# Mutating a nanobody against a LuxR-type helix-turn-helix protein

The target was an actinomycete protein containing a LuxR-type helix-turn-helix domain, a fold known for binding DNA. The site lay on a group of helices and a short loop between two of them.

Target sequence: MPVTTGADTAMLASRYDPIGPREPDRSPSSGAAALSDREREVAALVGTGATNRDIASGLFITQGTVKNHISSVLRKLGLRDRTQLAVWVSSQRAR

Starting nanobody: QVQLQESGGGLVQAGGSLRLSCAASGNSLSSYILGWYRQAPGKEREFVAGIDGDVPDYADSVKGRFTISRDNAKNTVYLQMNSLKPEDTAVYYCAARPGFDSPAYWGQGTQVTVSS

Co-folded model of the target and the binder:
């Protein structure tokens, strides 16, 4: 059982991405095609409620790498934070 | 079912090198996420290196000194350990995971001891 401690709250929102000014933060489906396979995997796990520690242990990567993937996903999808990502992932499954 | 067997551990002087191997039986590792963990006495097991496809990741403490690789034809994952330090002394465990939502398979471990 991999158990680590740490606060992974320093996710960055990509607000100065020049894409999609007409609907702020609302062009996530076009950005989904730009996600790498790893980024899709991390995003899906965020949608399940997994912590960065859980994701890191499940993918055999560092929590630093998880944070980097989440930051990249947020930027590519035009989302502000991890909570918006979790909501976005859930809405993709319902569609 | 996958069974993992590590080899290549031993006693080595600081600054030396070792290469660990982890051979799998029962199923192909080609689609698995593979990794190495280690556990020193009195400490929790810690991540060393992982590889997903051909993309590796490393703990900060080993970056630049250790290299993980896979040979799918031999159904084997390797850990090349260079510039070894006494702090690298631990039991090293091979791990394989078919996907995030599946349990990992673990080897039995191989002892690495680095003397000063």
């Amino acid at each position: 059982m991999p158990v680590t401690t740490g606060a992974d709250t320093a996710m960055l929102a990509s607000r100065y991405d020049p894409i999609g000014p007409r609907e702020p933060d609302r062009s996530p489906s076009s950005g989904a095609a730009a996600l790498s396979d790893r980024e899709r995997e991390v995003a899906a796990l965020v949608g399940t409620g997994a912590t960065n520690r859980d994701i890191a242990s499940g993918l055999f990567i560092t929590q630093g790498t998880v944070k980097n993937h989440i930051s990249s996903v947020l930027r590519k999808l035009g989302l502000r934070d991890r909570t918006q990502l979790a909501v976005w992932v859930s809405s993709q499954r319902a569609r | 079912q996958v069974q993992l067997q590590e080899s290549g551990g031993g006693l080595v002087q600081a600054g030396g090198s070792l290469r660990l191997s982890c051979a799998a039986s029962g199923n192909s590792l080609s689609s698995y996420i593979l990794g190495w963990y280690r556990q020193a006495p009195g400490k929790e097991r810690e991540f060393v290196a992982g590889i997903d496809g051909d993309v590796p990741d490393y703990a900060d403490s080993v970056k630049g000194r250790f290299t993980i690789s896979r040979d799918n034809a031999k159904n084997t994952v390797y850990l090349q350990m260079n510039s070894l330090k006494p702090e690298d002394t631990a039991v090293y465990y091979c791990a394989a995971r078919p996907g995030f939502d599946s349990p990992a398979y673990w080897g039995q471990g191989t002892q690495v001891t680095v003397s000063s």

All the structures and binding outcomes here came from computation, and none from experiment. Numbering runs sequentially along each chain, without antibody conventions.

The target's loop presented Phe60, Ile61 and Thr62, with Arg38, Glu41, Leu45, Gly58, Leu59 and Thr65 among the helical residues nearby. Each trial mutated the nanobody and was compared with the parent, the best design up to that point.

## Trial 1: Tyr58→His/Ala96→Tyr

Tyr58 in CDR2 grazed the target's Thr62, and Ala96 in CDR3 grazed its Phe60. Mutating both was predicted to be deleterious. No reliable pose emerged, and such marginal contacts did little to explain the loss.

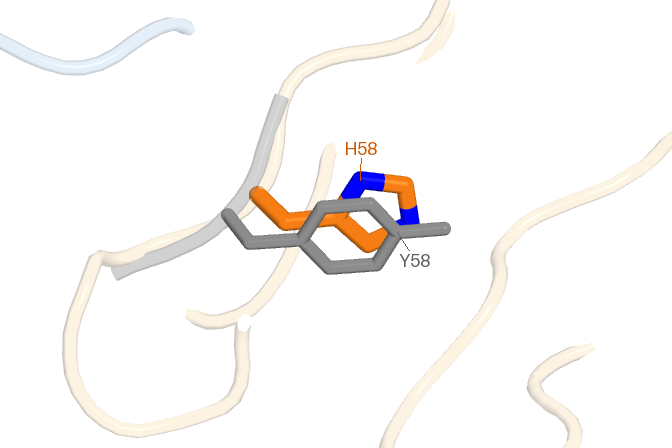
Tyr58→His, with no target residue near enough to draw; close-ups show old side chains in gray, new ones in orange and target residues in blue. Each close-up shows one of several predicted models, with close polar atoms joined by dashes; the discussion ignores those that don't recur across predictions.

## Trial 2: Gly50→Asp/Tyr58→Asn

In CDR2, Gly50 lay at the fringe of target Phe60, and Tyr58 brushed Thr62. The result was a large predicted loss, with no dependable pose. A carboxylate beside the aromatic ring may have been costly to bury.

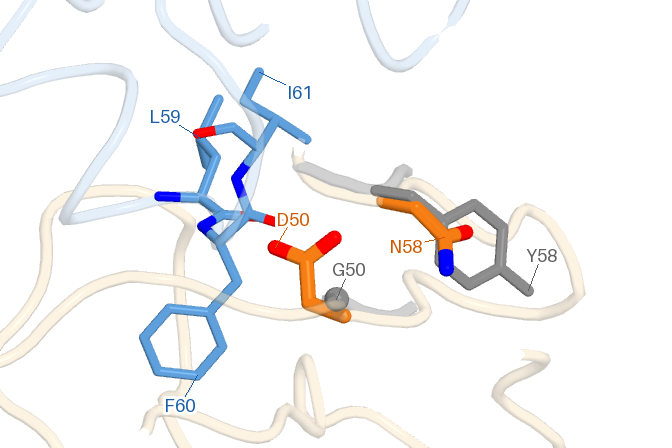
Gly50→Asp/Tyr58→Asn on the parent's pose, with target Leu59, Phe60 and Ile61.

## Trial 3: Gly50→Phe/Phe100→Ser

Gly50 only skimmed target Phe60, whereas Phe100 in CDR3 packed against the target's Leu45, Asp54, Gly58 and Leu59. This variant was a far poorer predicted binder and could not be placed confidently. Serine probably left that largely hydrophobic patch uncovered, although the ring at 50 may also have hurt.

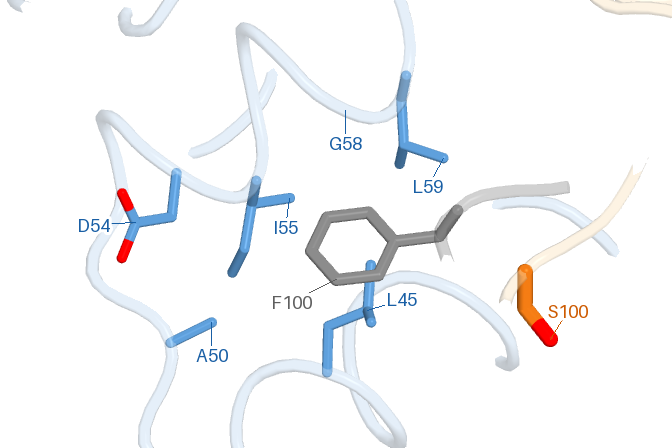
Phe100→Ser on the parent's pose, with target Leu45, Asp54, Ile55, Gly58 and Leu59.

## Trial 4: Ile33→Pro/Gly35→Asn/Ala95→Leu

These positions surrounded target Phe60. Ile33 in CDR1 rested on it and on Leu59, Gly35 just reached it, and Ala95 in CDR3 packed against it. The mutations were predicted to weaken binding greatly, leaving no clear pose. Proline may have distorted the backbone, or the two larger side chains crowded the ring.

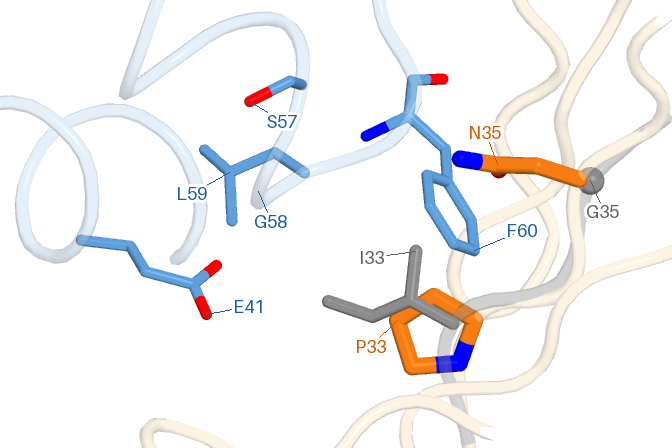
Ile33→Pro/Gly35→Asn on the parent's pose, with target Glu41, Gly58, Leu59 and Phe60.

## Trial 5: Pro56→Thr/Arg97→Lys

Pro56 in CDR2 had no stable target contact. Arg97 in CDR3 packed on the target's Gly58 and Phe60 and hydrogen-bonded to the Gly58 backbone. The pair was predicted to be beneficial, and the variant became the parent.

Lys97 kept the packing without the hydrogen bond, Thr56 made no steady contact, and the binder's Phe100 now reached target Ile55. CDR3 may have settled more snugly, but neither mutation could be credited alone.

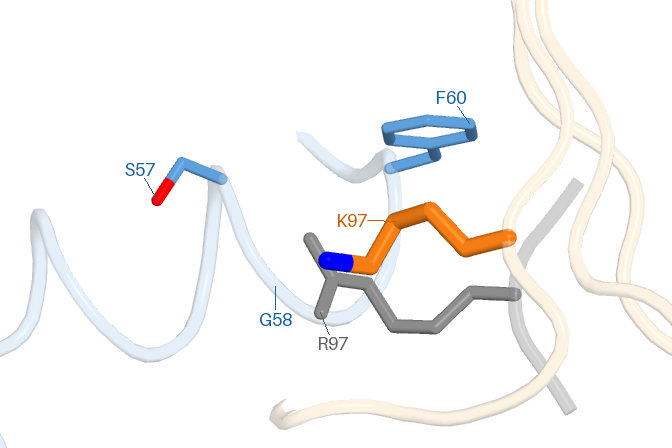
Arg97→Lys with target Ser57, Gly58 and Phe60.

## Trial 6: Ile33→Glu/Val55→Ala

Ile33 lay against the target's Leu59 and Phe60. Val55 in CDR2, which had initially touched target Arg38, had no steady partner in this parent. A large predicted loss followed. Ala55 also lacked a partner, while Glu33 kept the packing but brought negative charge near target Glu41, a likely source of repulsion.

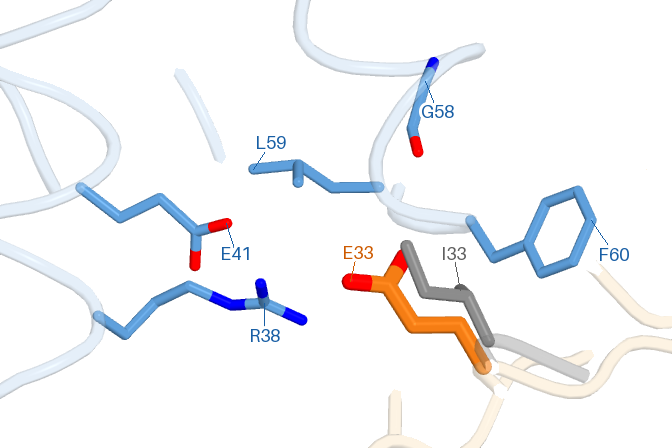
Ile33→Glu with target Arg38, Glu41, Leu59 and Phe60.

## Trial 7: Ile33→Leu/Asp57→Gly

Ile33 covered target Leu59 and Phe60. Asp57 in CDR2 packed on the target's Ile61 and Thr65 and hydrogen-bonded to Thr65 and to both the side chain and backbone of Thr62. The variant was a much poorer predicted binder, without a trustworthy pose. Glycine could supply none of those side-chain bonds, which seemed a likelier cause than the conservative swap at 33.

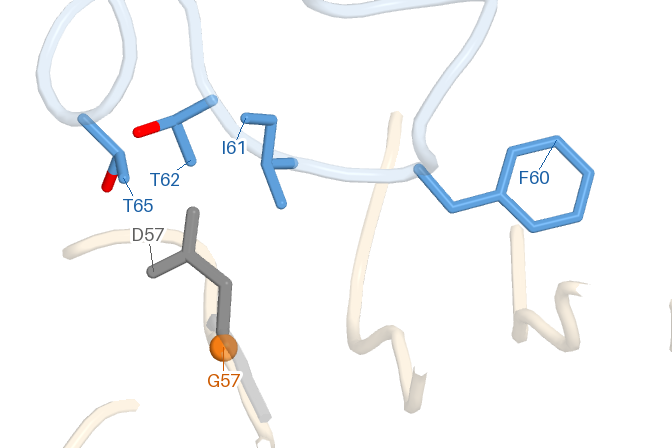
Asp57→Gly on the parent's pose, with target Phe60, Ile61, Thr62 and Thr65.

## Trial 8: Val55→Met/Ala59→Phe/Phe100→His

Val55 had no steady partner, Ala59 in CDR2 grazed target Thr62, and Phe100 sat on the patch around target Leu45. Together the mutations were predicted to be neutral, so the parent stayed.

Met55 reached target Arg38, and Phe59 still only grazed Thr62. His100 retained the target's Leu45, Gly58 and Leu59 but lost Asp54 and Ile55. The added and lost packing may have cancelled.

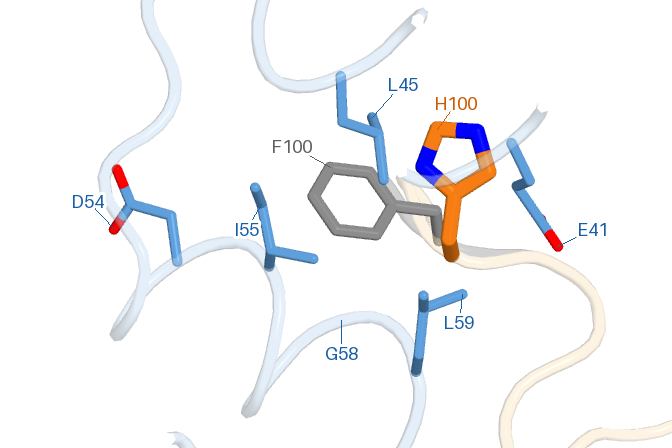
Phe100→His with target Leu45, Asp54, Ile55, Gly58 and Leu59.

## Trial 9: Gly50→Val/Val55→Ala/Asp57→Gln

Gly50 bordered target Phe60, Val55 made no lasting contact, and Asp57 bonded to the target's Thr62 and Thr65. The set was predicted to be strongly deleterious, and the pose became uncertain. Glutamine, longer and uncharged, may have been unable to reproduce aspartate's hydrogen bonds.

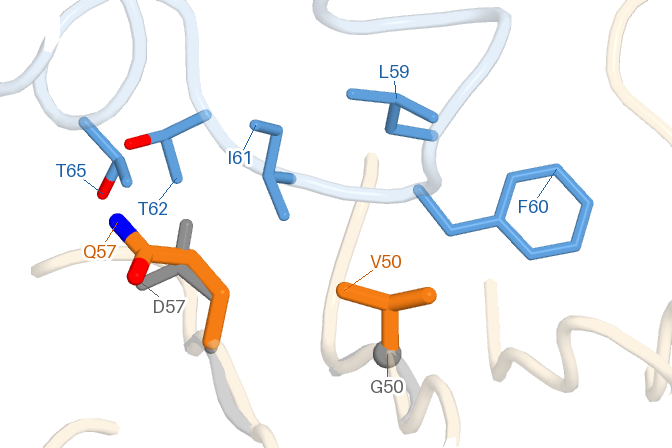
Gly50→Val/Asp57→Gln on the parent's pose, with target Phe60, Ile61, Thr62 and Thr65.

## Trial 10: Leu29→Ile/Val55→Met

Neither Leu29 in CDR1 nor Val55 touched the target consistently. This pair gave a predicted gain and was carried forward.

Ile29 stayed off the interface, and the binder's Lys97 stopped packing on target Gly58. Met55 packed on target Arg38, as in trial 8. Its long, flexible side chain plausibly suited the arginine's aliphatic stem, though Ile29 could have helped indirectly.

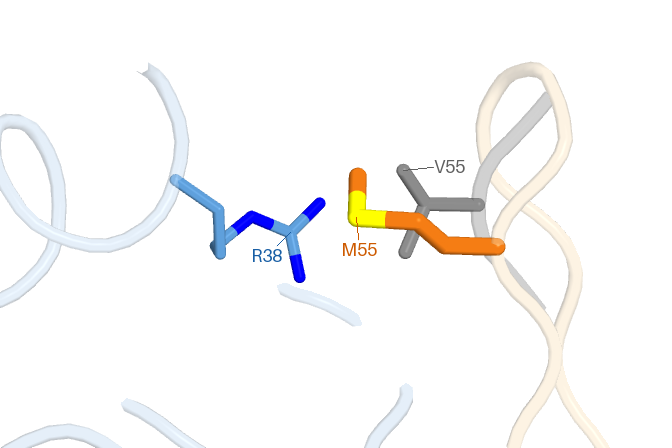
Val55→Met with target Arg38.

## Trial 11: Ser31→Asn/Lys97→Arg/Phe100→Tyr

Ser31 in CDR1 had no steady contact. Lys97 packed on target Phe60 and, in this parent, hydrogen-bonded to the Gly58 backbone, while Phe100 occupied its usual patch. The mutations were predicted to weaken binding.

Asn31 found no partner, Arg97 added packing on target Gly58, and Tyr100 kept all of phenylalanine's contacts. The contacts therefore did not explain the loss.

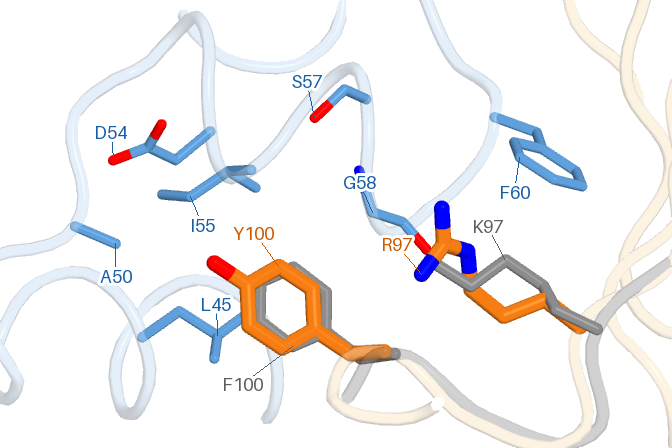
Lys97→Arg/Phe100→Tyr with target Leu45, Asp54, Ile55, Gly58 and Phe60.

## Trial 12: Asp52→Trp/Ala95→Phe

Asp52 in CDR2 formed a salt bridge with target Arg38, and Ala95 packed on target Phe60. Installing two aromatics produced a large predicted loss and no credible pose. Tryptophan could not keep the charge pair, and phenylalanine may have overfilled the space at 95.

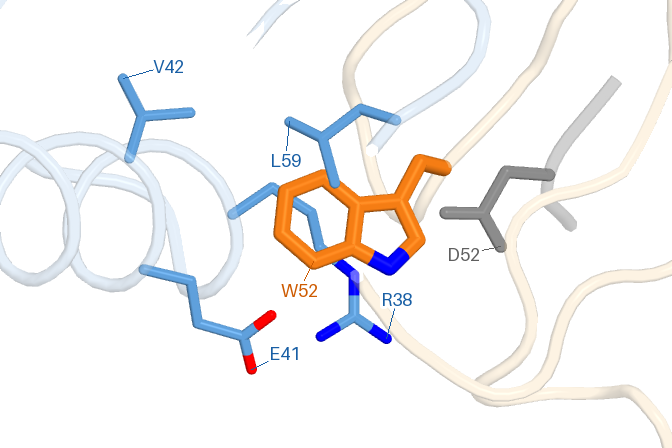
Asp52→Trp with target Arg38, Glu41, Val42 and Leu59.

## Trial 13: Tyr58→Phe/Ala59→Val/Phe100→Glu

Tyr58 and Ala59 both brushed target Thr62, while Phe100 lay across the target's Leu45, Asp54, Ile55, Gly58 and Leu59. The variant was a far poorer predicted binder.

Phe58 and Val59 remained peripheral. Glu100 kept only the two leucines and sat near target Glu41, so lost packing and charge repulsion were the probable causes.

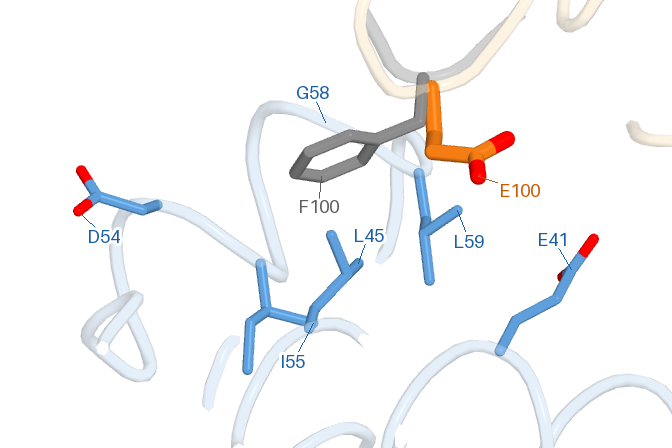
Phe100→Glu with target Glu41, Leu45, Asp54, Ile55 and Leu59.

## Trial 14: Gly35→Thr/Asp57→Glu/Phe100→Tyr

Gly35 skimmed target Phe60, Asp57 held the target's Thr62 and Thr65, and Phe100 covered the patch around target Leu45. The combination was predicted to weaken binding sharply, and no pose was convincing. Glutamate preserved the charge at 57 but may have been too long, though either accompanying mutation could share the blame.

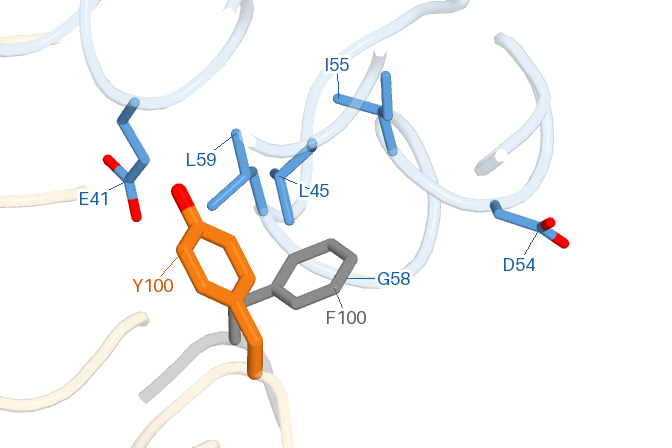
Phe100→Tyr on the parent's pose, with target Glu41, Leu45, Ile55 and Leu59.

## Trial 15: Ile33→Val/Gly50→His/Met55→Tyr

Ile33 packed on the target's Leu59 and Phe60, Gly50 hardly reached Phe60, and Met55 leaned on target Arg38. The three mutations were predicted to strengthen binding, and this variant became the parent.

The nanobody shifted on the target. Val33 now packed on target Ile61. His50 packed on the target's Ile61 and Thr62 and hydrogen-bonded to Thr65, while Tyr55 lay against its Thr65, Asn68 and His69.

Elsewhere, the binder's Ser31 gained a backbone hydrogen bond with target Arg38, and Asp52 gained packing on Arg38 and Ile61. Framework residues Tyr37 and Phe47 left target Phe60, and Phe47 also left Ile61. The gain probably reflected this whole rearrangement, with two polar rings suiting a partly polar helix.

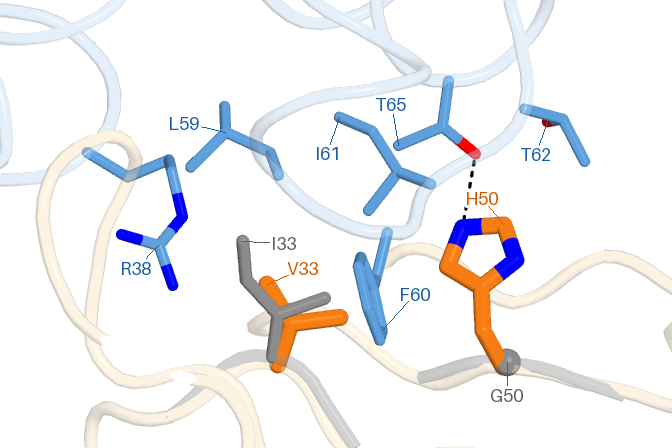
Ile33→Val/Gly50→His, with the old binder laid onto the new pose, near target Phe60, Ile61, Thr62 and Thr65.

## Trial 16: Asp52→Gly/Ala95→Pro/Gly99→Arg

Asp52 now combined its salt bridge to target Arg38 with packing on Arg38 and Ile61 and a hydrogen bond to His69. In CDR3, Ala95 had no steady contact, and Gly99 grazed the target's Arg38, Glu41, Gly58 and Leu59. The predicted loss was large, with no reliable pose. Removing the aspartate probably mattered, and proline or arginine may have disturbed CDR3.

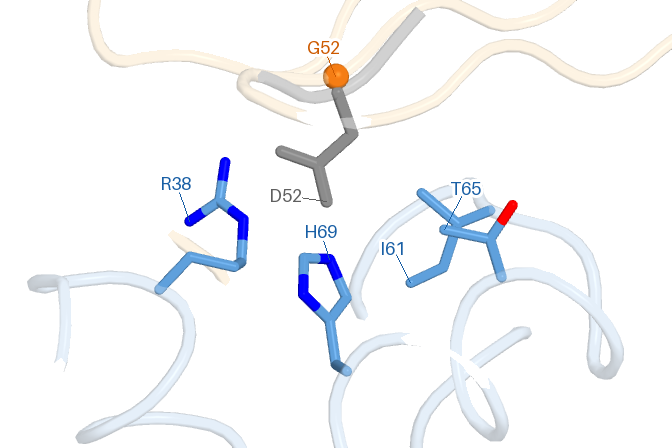
Asp52→Gly on the parent's pose, with target Arg38, Ile61, Thr65 and His69.

## Trial 17: His50→Phe/Gly99→Lys

His50 rested on the target's Ile61 and Thr62 and bonded to Thr65, while Gly99 lay close to target Arg38 and Glu41. The pair was predicted to be highly deleterious, and the binder could not be positioned with confidence. Phenylalanine lacked histidine's hydrogen-bonding nitrogens, and lysine may not have fitted at 99.

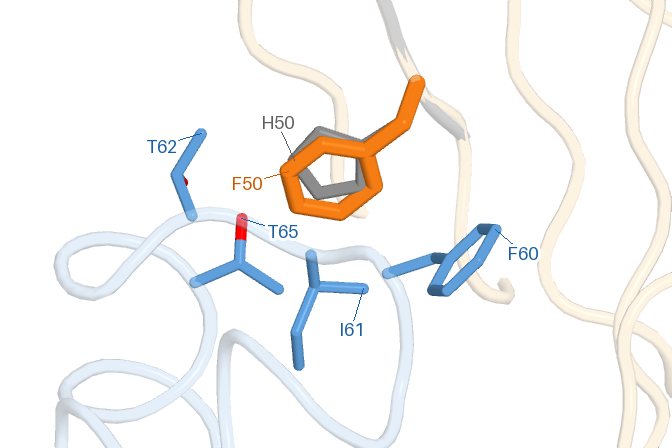
His50→Phe on the parent's pose, with target Phe60, Ile61, Thr62 and Thr65.

## Trial 18: Asp52→Gly/Tyr55→Ile

Asp52 linked the target's Arg38 and His69, and Tyr55 covered its Thr65, Asn68 and His69. Replacing both made a much poorer predicted binder with no well-defined pose. Losing the salt bridge and the broad ring together likely undermined CDR2's hold.

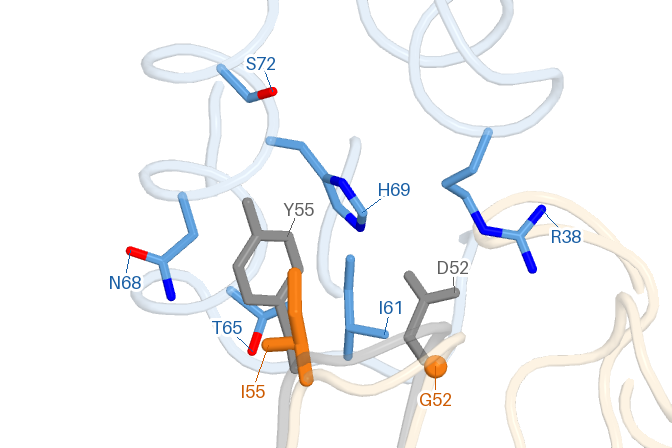
Asp52→Gly/Tyr55→Ile on the parent's pose, with target Arg38, Thr65, Asn68 and His69.

## Trial 19: His50→Lys/Pro98→Asp

His50 engaged the target's Ile61, Thr62 and Thr65, and Pro98 in CDR3 made a backbone hydrogen bond with target Arg38. These mutations were predicted to weaken binding greatly, again leaving the pose in doubt. Flexible, charged lysine may have replaced the ring poorly, and losing proline may have loosened CDR3.

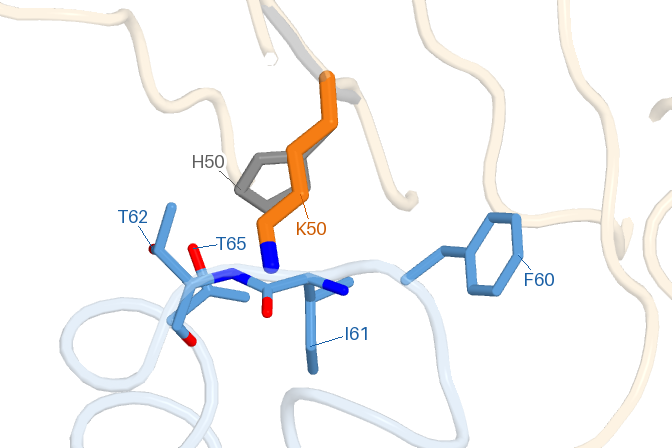
His50→Lys on the parent's pose, with target Phe60, Ile61, Thr62 and Thr65.

## The final design

The best design came from trial 15 and carried Leu29→Ile/Ile33→Val/Gly50→His/Val55→Tyr/Pro56→Thr/Arg97→Lys relative to the start. It was a far better predicted binder than the starting nanobody, with a confidently modelled interface.

Final sequence: QVQLQESGGGLVQAGGSLRLSCAASGNSISSYVLGWYRQAPGKEREFVAHIDGDYTDYADSVKGRFTISRDNAKNTVYLQMNSLKPEDTAVYYCAAKPGFDSPAYWGQGTQVTVSS

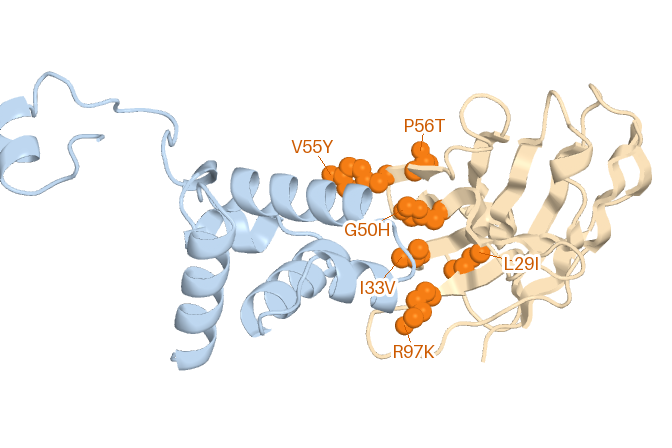
The final complex, with the target in pale blue, the binder in pale orange and side chains that differ from the start as orange spheres.

## What this target wants from a binder

No mutation was tested alone, so these preferences are inferences. In CDR2, the predictions favored short acidic side chains at 52 and 57: Asp52 paired with target Arg38 and bonded to His69, and Asp57 bonded to target Thr62. They favored rings with polar groups nearby, His50 reaching the target's Ile61 and Thr65, and Tyr55 lying along its Thr65, Asn68 and His69. In CDR1, the small hydrophobic Val33 suited target Ile61.

In CDR3, the predictions favored Phe100 on the target's Leu45, Ile55, Gly58 and Leu59, although histidine was tolerated in one combination. Lys97 bonded to the target's Gly58 backbone and, with the binder's Ala104 and Trp106, packed on target Phe60. The binder's Ser31 and Pro98 added backbone hydrogen bonds with target Arg38.

The predictions argued against acidic residues at binder positions 33 and 100, near target Glu41, and against replacing either aspartate. Variants that enlarged Gly35, Ala95 or Gly99 also fared badly. At position 50, variants with aspartate, valine, phenylalanine or lysine all brought large predicted losses, and only histidine, together with Val33 and Tyr55, came with a predicted gain.